Client: The target is the bacterial protein MepB: MEELNTIIMFKELENNITEFKVTNLYKDNWNDEYEALNLSVNDKSAKSRLAKKTPKKKGYFLTLWQKDQENNNTPYNYSEFKDLLIVNILDENHKGQFVFPKEVLAERSILRTNEYNGKMAFRVYPTWEDNLNVSATKAQRWQSRYFHDLTHVRDLKKIKSLYFDN

The starting nanobody, numbered sequentially along its chain, is: QVQLVETGGGLVQPGGSLRLSCAASGFTFSSHVMGWARQVPGKGLEWVSYIFTDGLTVYQDSVKGRFTISRDNAKSTVYLQMNSLKPEDTAVYYCATIEVDYRRFTAKASWGQGTQVTVSS

Modelled complex:
Amino acid sequence: MEELNTIIMFKELENNITEFKVTNLYKDNWNDEYEALNLSVNDKSAKSRLAKKTPKKKGYFLTLWQKDQENNNTPYNYSEFKDLLIVNILDENHKGQFVFPKEVLAERSILRTNEYNGKMAFRVYPTWEDNLNVSATKAQRWQSRYFHDLTHVRDLKKIKSLYFDN
Amino acid sequence: QVQLVETGGGLVQPGGSLRLSCAASGFTFSSHVMGWARQVPGKGLEWVSYIFTDGLTVYQDSVKGRFTISRDNAKSTVYLQMNSLKPEDTAVYYCATIEVDYRRFTAKASWGQGTQVTVSS
Repeated sequence: MEELNTIIMFKELENNITEFKVTNLYKDNWNDEYEALNLSVNDKSAKSRLAKKTPKKKGYFLTLWQKDQENNNTPYNYSEFKDLLIVNILDENHKGQFVFPKEVLAERSILRTNEYNGKMAFRVYPTWEDNLNVSATKAQRWQSRYFHDLTHVRDLKKIKSLYFDN
Repeated sequence: QVQLVETGGGLVQPGGSLRLSCAASGFTFSSHVMGWARQVPGKGLEWVSYIFTDGLTVYQDSVKGRFTISRDNAKSTVYLQMNSLKPEDTAVYYCATIEVDYRRFTAKASWGQGTQVTVSS
């Protein structure tokens, strides 16, 4: 079942958090290998990805690109992006979720702006990743603010803060 | 035994409508996620829509706005209303019942025999 792993993760959150309501859930046009979805959580619009572990590298990889008029891959524009990008992690031993506001993605040059070209892919580093090189450590540091671990217990206060700006 | 019987398929002109029904038995219908998938000629099986026990619906992008999934727990029946049909919607449509494991984030599906939908002039 395509995308069902990610949908189940959102349904589990909805089941355990009274304020968490998922609506307008549908498959995204591109980035098929990463369970690409669009959804709303309450009044926040989001894109969703399931990031993948890759051989020989720490962290998890995802793509975030669109097609331009010439059918070439290009980064998303900040001005047109959803409120959030949600990056889900689900592997054998760990589960977690990054909740990135689009403003943060723009600050980190992931979304295209007048000042920066943006990116079509990037890596995320959950807090359980260790022995990272300097570049990955810097990435993990800023990303950790937007991460919540689902492996064992849910940090309800952090989850509500990430989705509802508390 | 789980039994799923699809009806309502047929031949329809582009722009037309069809309503698929799936009668279910052999399990507690109201406790299951229900869904539709389709087998397009020359392609693999692709999901079309799901409806969860609380009424949340999920749609494939290509059918969003044209197709509507619904369920009637009293009749143990799931429906797919298909409007604005296109030749690309030509497929065998399968009803599915889905057991979800929210702890492992996994799912197991059981399928019906399918019903043919043909969109052609």

Consultant: All structures and binding outcomes here are computed, not measured.

Client: Take F to Y at position 52 in the binder's CDR2, where F52 rests against target I7 and K11. Does it help, hurt or do neither?

Consultant: It is predicted to hurt badly, leaving no reliable binding pose. The added hydroxyl may be hard to accommodate against these side chains.

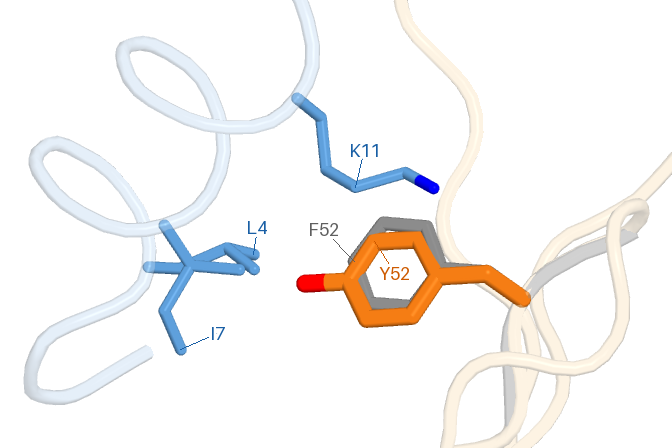
F to Y at position 52, overlaid on the earlier pose near target L4, I7 and K11, with old side chains gray, new ones orange and target residues blue. Each close-up shows one of several predicted models, with close polar atoms joined by dashes; only those that persist from model to model count as bonds in the text.

Client: Binder D54 forms a salt bridge with target K11 and sits near E14. Does binding rise with D to R at position 54?

Consultant: No, predicted binding falls sharply, with no dependable pose. Arginine could suit E14, but probably turns the attraction to K11 into repulsion.

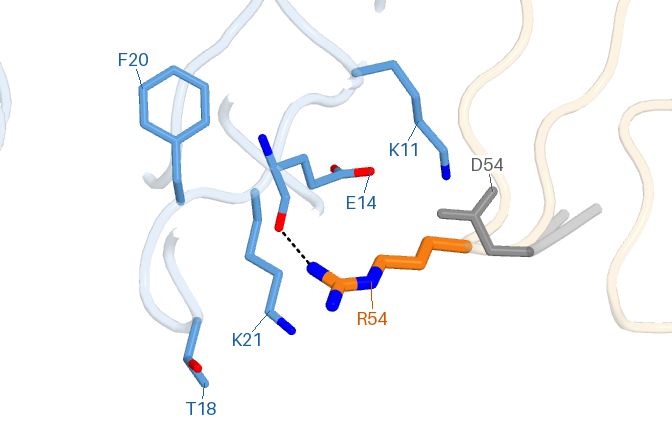
D to R at position 54, near target K11 and E14.

Client: Consider H to Y at position 32, D to N at 101 and A to V at 107. Binder H32 has no lasting contact, D101 grazes target I8, and A107 meets target L4. Would the hold be firmer?

Consultant: No, it is predicted to be less firm. The placement is uncertain, and no single substitution can be blamed.

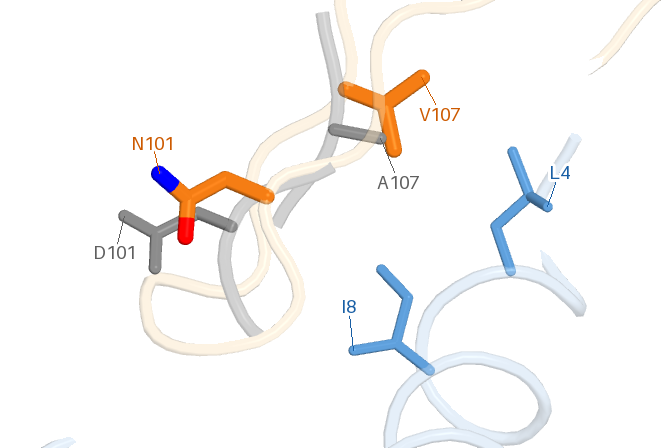
A to V at position 107 and D to N at 101, near target L4 and I8.

Client: How do you rate H to S at position 32, Y to F at 102 and T to K at 106? In CDR3, Y102 lies against target I8, K11 and E12, while T106 brushes I8.

Consultant: Harmful, most likely, and the model settles on no pose. Losing the hydroxyl or adding a charge near I8 could matter, but the effects are inseparable.

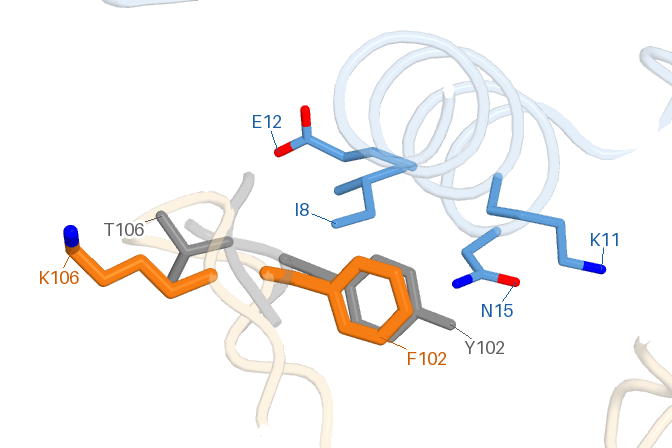
Y to F at position 102 and T to K at 106, near target I8, K11 and E12.

Client: Next is L to Y at position 56, Y to L at 59 and T to W at 106. Binder L56 touches target K11 and V22, and Y59 hydrogen-bonds to target K27, backbone to backbone. Is the grip tighter?

Consultant: Seemingly not; the predicted grip loosens greatly, with no trustworthy pose. The larger rings may crowd the interface, though the culprit is unclear.

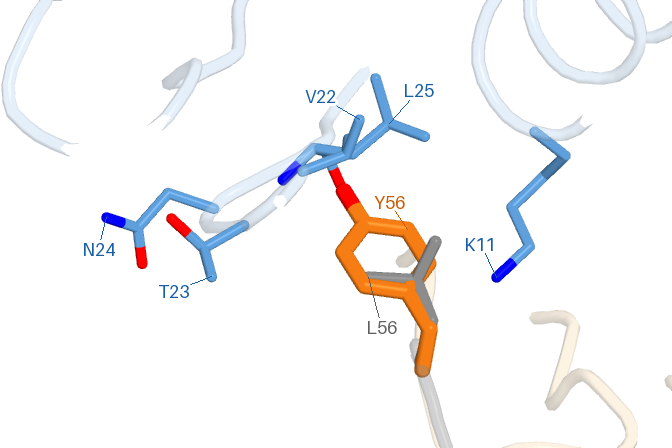
L to Y at position 56, overlaid on the earlier pose near target K11, V22 and L25.

Client: Binder F105 nestles among target I8, M9, E12, L90 and K95. Does F to D at position 105 strengthen or weaken binding?

Consultant: It is predicted to weaken it severely, and no clear pose emerges. A small, charged side chain presumably cannot replace a ring in this largely hydrophobic patch.

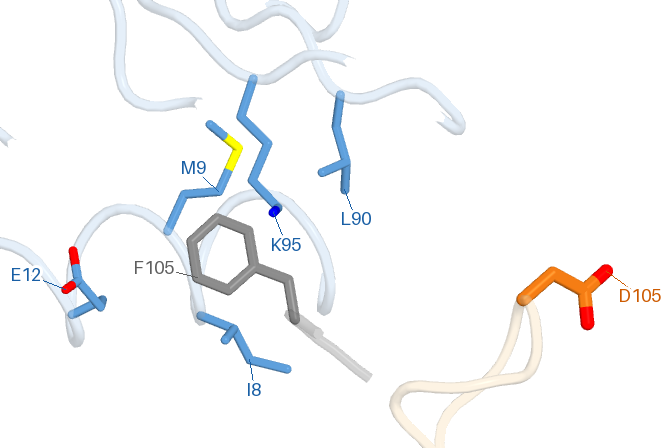
F to D at position 105, overlaid on the earlier pose near target I8, M9, E12, L90 and K95.

Client: Rate H to R at position 32 alone, at that CDR1 site without a lasting contact.

Consultant: It helps in the prediction, and becomes the running best. R32 makes no steady contact either. Elsewhere, binder R103 gains a backbone hydrogen bond to target K95 and A109 meets target M1, while A107 loses its packing on L4. The benefit may be indirect, through a shift in CDR3.

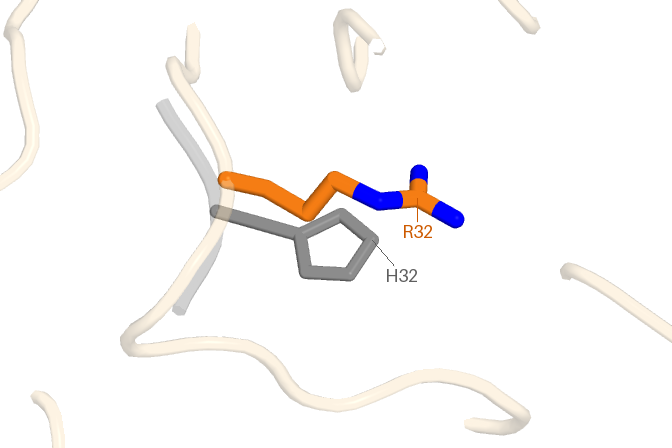
H to R at position 32, with no target residue close enough to draw.

Client: With R32 kept, does binding rise after F to E at position 105, replacing the ring beside target I8, M9 and L90?

Consultant: No, computed binding falls steeply, without a credible pose. Glutamate reaches farther than aspartate, but likewise sacrifices hydrophobic packing and may repel target E12.

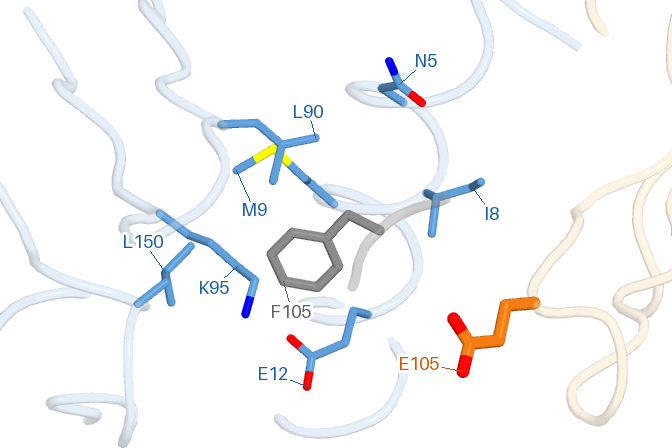
F to E at position 105, overlaid on the earlier pose near target I8, M9, E12 and L90.

Client: Binder Y50, in CDR2, leans on target L4. Would Y to L at position 50 give a firmer hold?

Consultant: Yes, the model expects a firmer hold, making this the running best. L50 keeps the L4 contact, and binder F105 gains a backbone hydrogen bond to target N5. The smaller hydrophobic side chain may let the target's helix settle better.

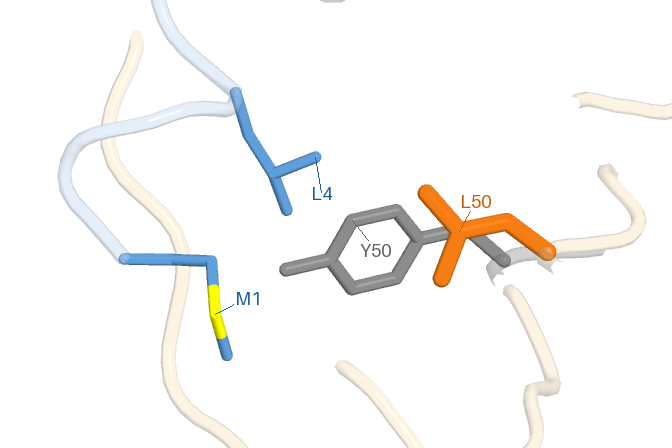
Y to L at position 50, near target M1 and L4.

Client: Binder A109, in CDR3, only skims target M1. How do you rate A to Y at position 109?

Consultant: Most likely harmful to predicted binding, so it is dropped. Y109 merely grazes M1 and L4. Binder L50 shifts from L4 to M1 and L56 reaches target L25, but Y102 loses target E12 and F105 its bond to N5. The ring seems to disturb its neighbours for little return.

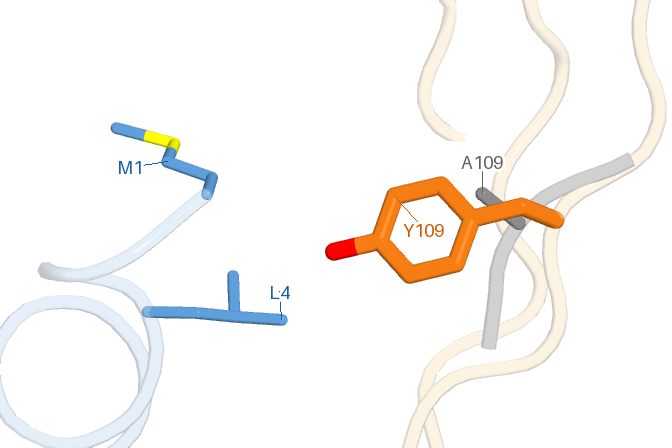
A to Y at position 109, near target M1 and L4.

Client: Now combine T to S at position 53, R to Q at 103 and A to Y at 109. Binder T53 has no persistent contact, R103 brushes target K95, and A109 skims M1. Is the grip tighter?

Consultant: Seemingly yes; predicted binding improves, and all three enter the running best. S53 and Q103 make no steady contacts, but Y109 now hydrogen-bonds to the backbone of target M1. Framework W47 gains packing and a hydrogen bond with target E3, and L50 moves from L4 to M1. F105 loses its N5 bond and E12 contact. The accompanying substitutions may help the tyrosine find its position.

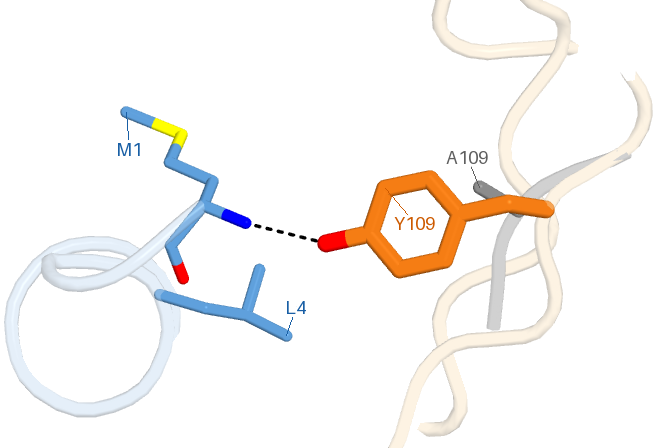
A to Y at position 109 in the combined variant, near target M1 and L4.

Client: Does F to R at position 52, replacing the ring against target I7 and K11, strengthen or weaken binding?

Consultant: It is predicted to weaken it greatly, with no convincing pose. Arginine puts a positive charge beside K11. Together with the tyrosine result, this suggests the site prefers a wholly nonpolar ring.

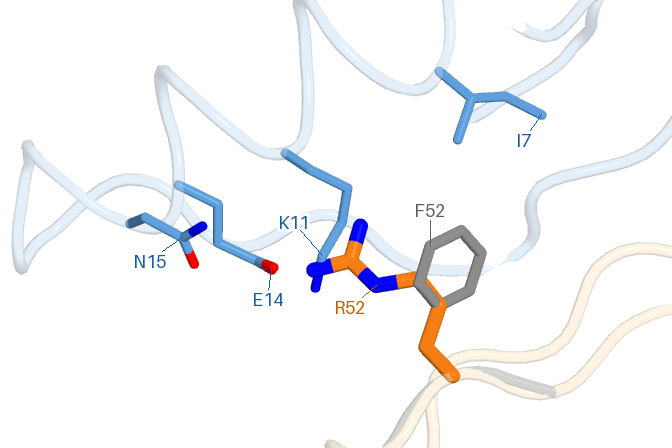
F to R at position 52, overlaid on the earlier pose near target I7, K11 and E14.

Client: Rate L to I at position 50, Y to F at 59 and A to I at 107. Binder L50 touches target M1, Y59 pairs its backbone with target L25 and K27, and A107 grazes L4.

Consultant: Together they hurt predicted binding badly. I50 keeps M1, I107 packs against L4 and I8, and Y109 reaches L4, but F59 retains only the K27 bond. Lost backbone pairing or crowding by the isoleucines might outweigh the added packing.

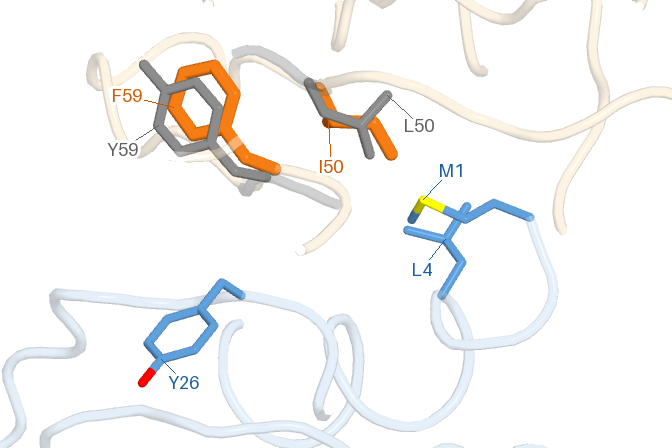
Y to F at position 59 and L to I at 50, near target M1, L4 and Y26.

Client: Binder Y109 hydrogen-bonds to the backbone of target M1. Does binding rise with Y to A at position 109?

Consultant: No, it falls in the model. A109 hardly reaches M1. Binder W111 picks up M1, and F105 trades target N5 for K95. Tyrosine thus appears useful alongside S53 and Q103, probably through the hydrogen bond it lacked without them.

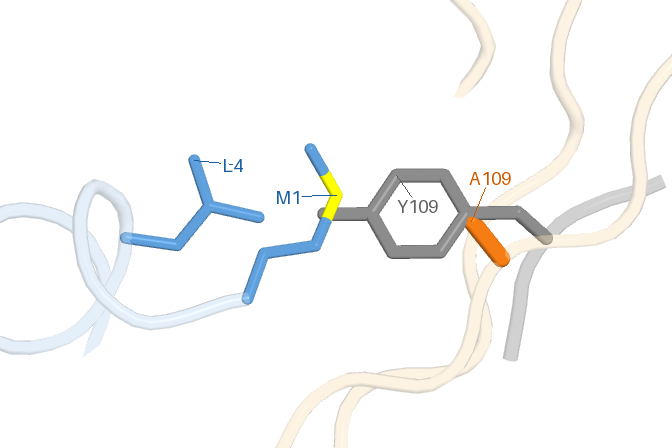
Y to A at position 109, near target M1 and L4.

Client: Binder T57, in CDR2, lightly touches target L25. Would T to Y at position 57 hold more firmly?

Consultant: No, the expected hold is far weaker. Y57 still only brushes L25, and F105 exchanges N5 for K95. These contacts don't explain so large a loss.

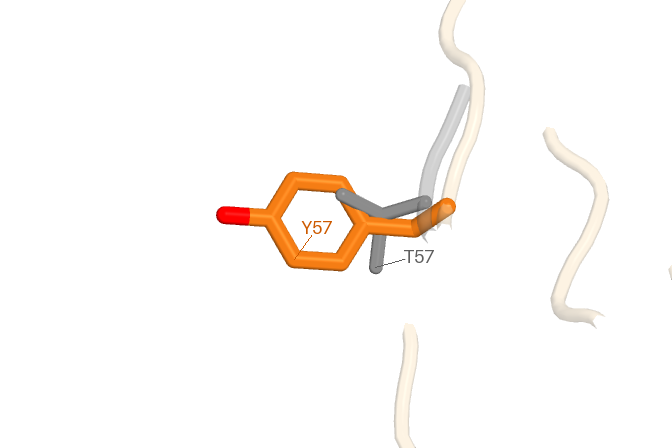
T to Y at position 57, with no target residue close enough to draw.

Client: How do you rate D to N at position 101, F to Q at 105 and A to K at 107? Binder D101 grazes target I8, F105 contacts target N5, I8, M9 and L90, and A107 skims L4.

Consultant: Very harmful, the prediction suggests. N101 has no steady contact. Q105 keeps I8 and L90 and hydrogen-bonds to the N5 backbone, but loses M9. K107 meets L4 and I8 and bonds to N5, while binder I98 reaches L4. New polar bonds may not repay losing the ring, though no substitution is isolated here.

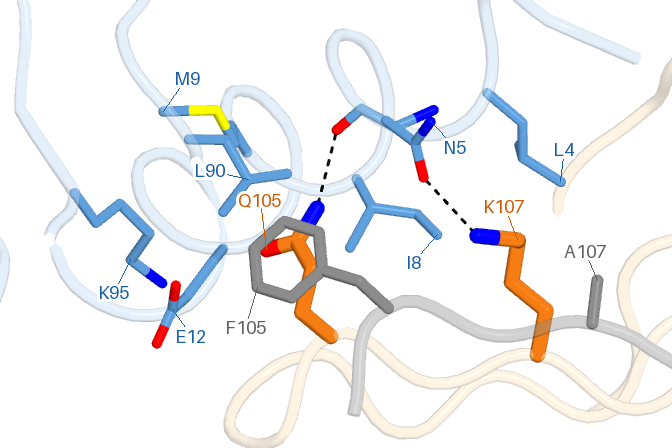
F to Q at position 105 and A to K at 107, near target L4, N5, I8, M9 and L90.

Client: Which design comes out best overall?

Consultant: The one carrying R32, L50, S53, Q103 and Y109, which has a confidently modelled interface and far better predicted binding than the start: QVQLVETGGGLVQPGGSLRLSCAASGFTFSSRVMGWARQVPGKGLEWVSLIFSDGLTVYQDSVKGRFTISRDNAKSTVYLQMNSLKPEDTAVYYCATIEVDYQRFTAKYSWGQGTQVTVSS

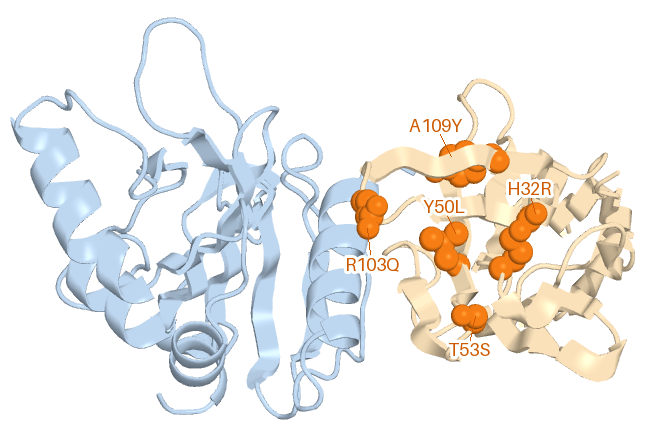
The final complex, with the target pale blue, the binder pale orange and side chains that differ from the start as orange spheres.

Client: What does this target want from a binder?

Consultant: The predictions favor hydrophobic cover along its N-terminal helix: binder F52 against target I7 and K11, V100 and Y102 against I8, and F105 against N5, I8, M9 and L90. Around that, they favor an acidic residue at binder position 54 for target K11. They also retain binder L56 and V58 against target L25, backbone pairing from Y59 to L25 and K27, and W47 against E3 and K27.

Near target M1, they prefer leucine to tyrosine at binder position 50, and tyrosine at 109 when S53 and Q103 accompany it. Arginine at 32 is favored despite making no steady contact. They argue against acids at 105, tyrosine or arginine at 52, charge reversal at 54 and tyrosine at 57. Larger residues at 107 appear only in losing combinations, so they remain suspect, and extra contacts alone do not ensure better predicted binding.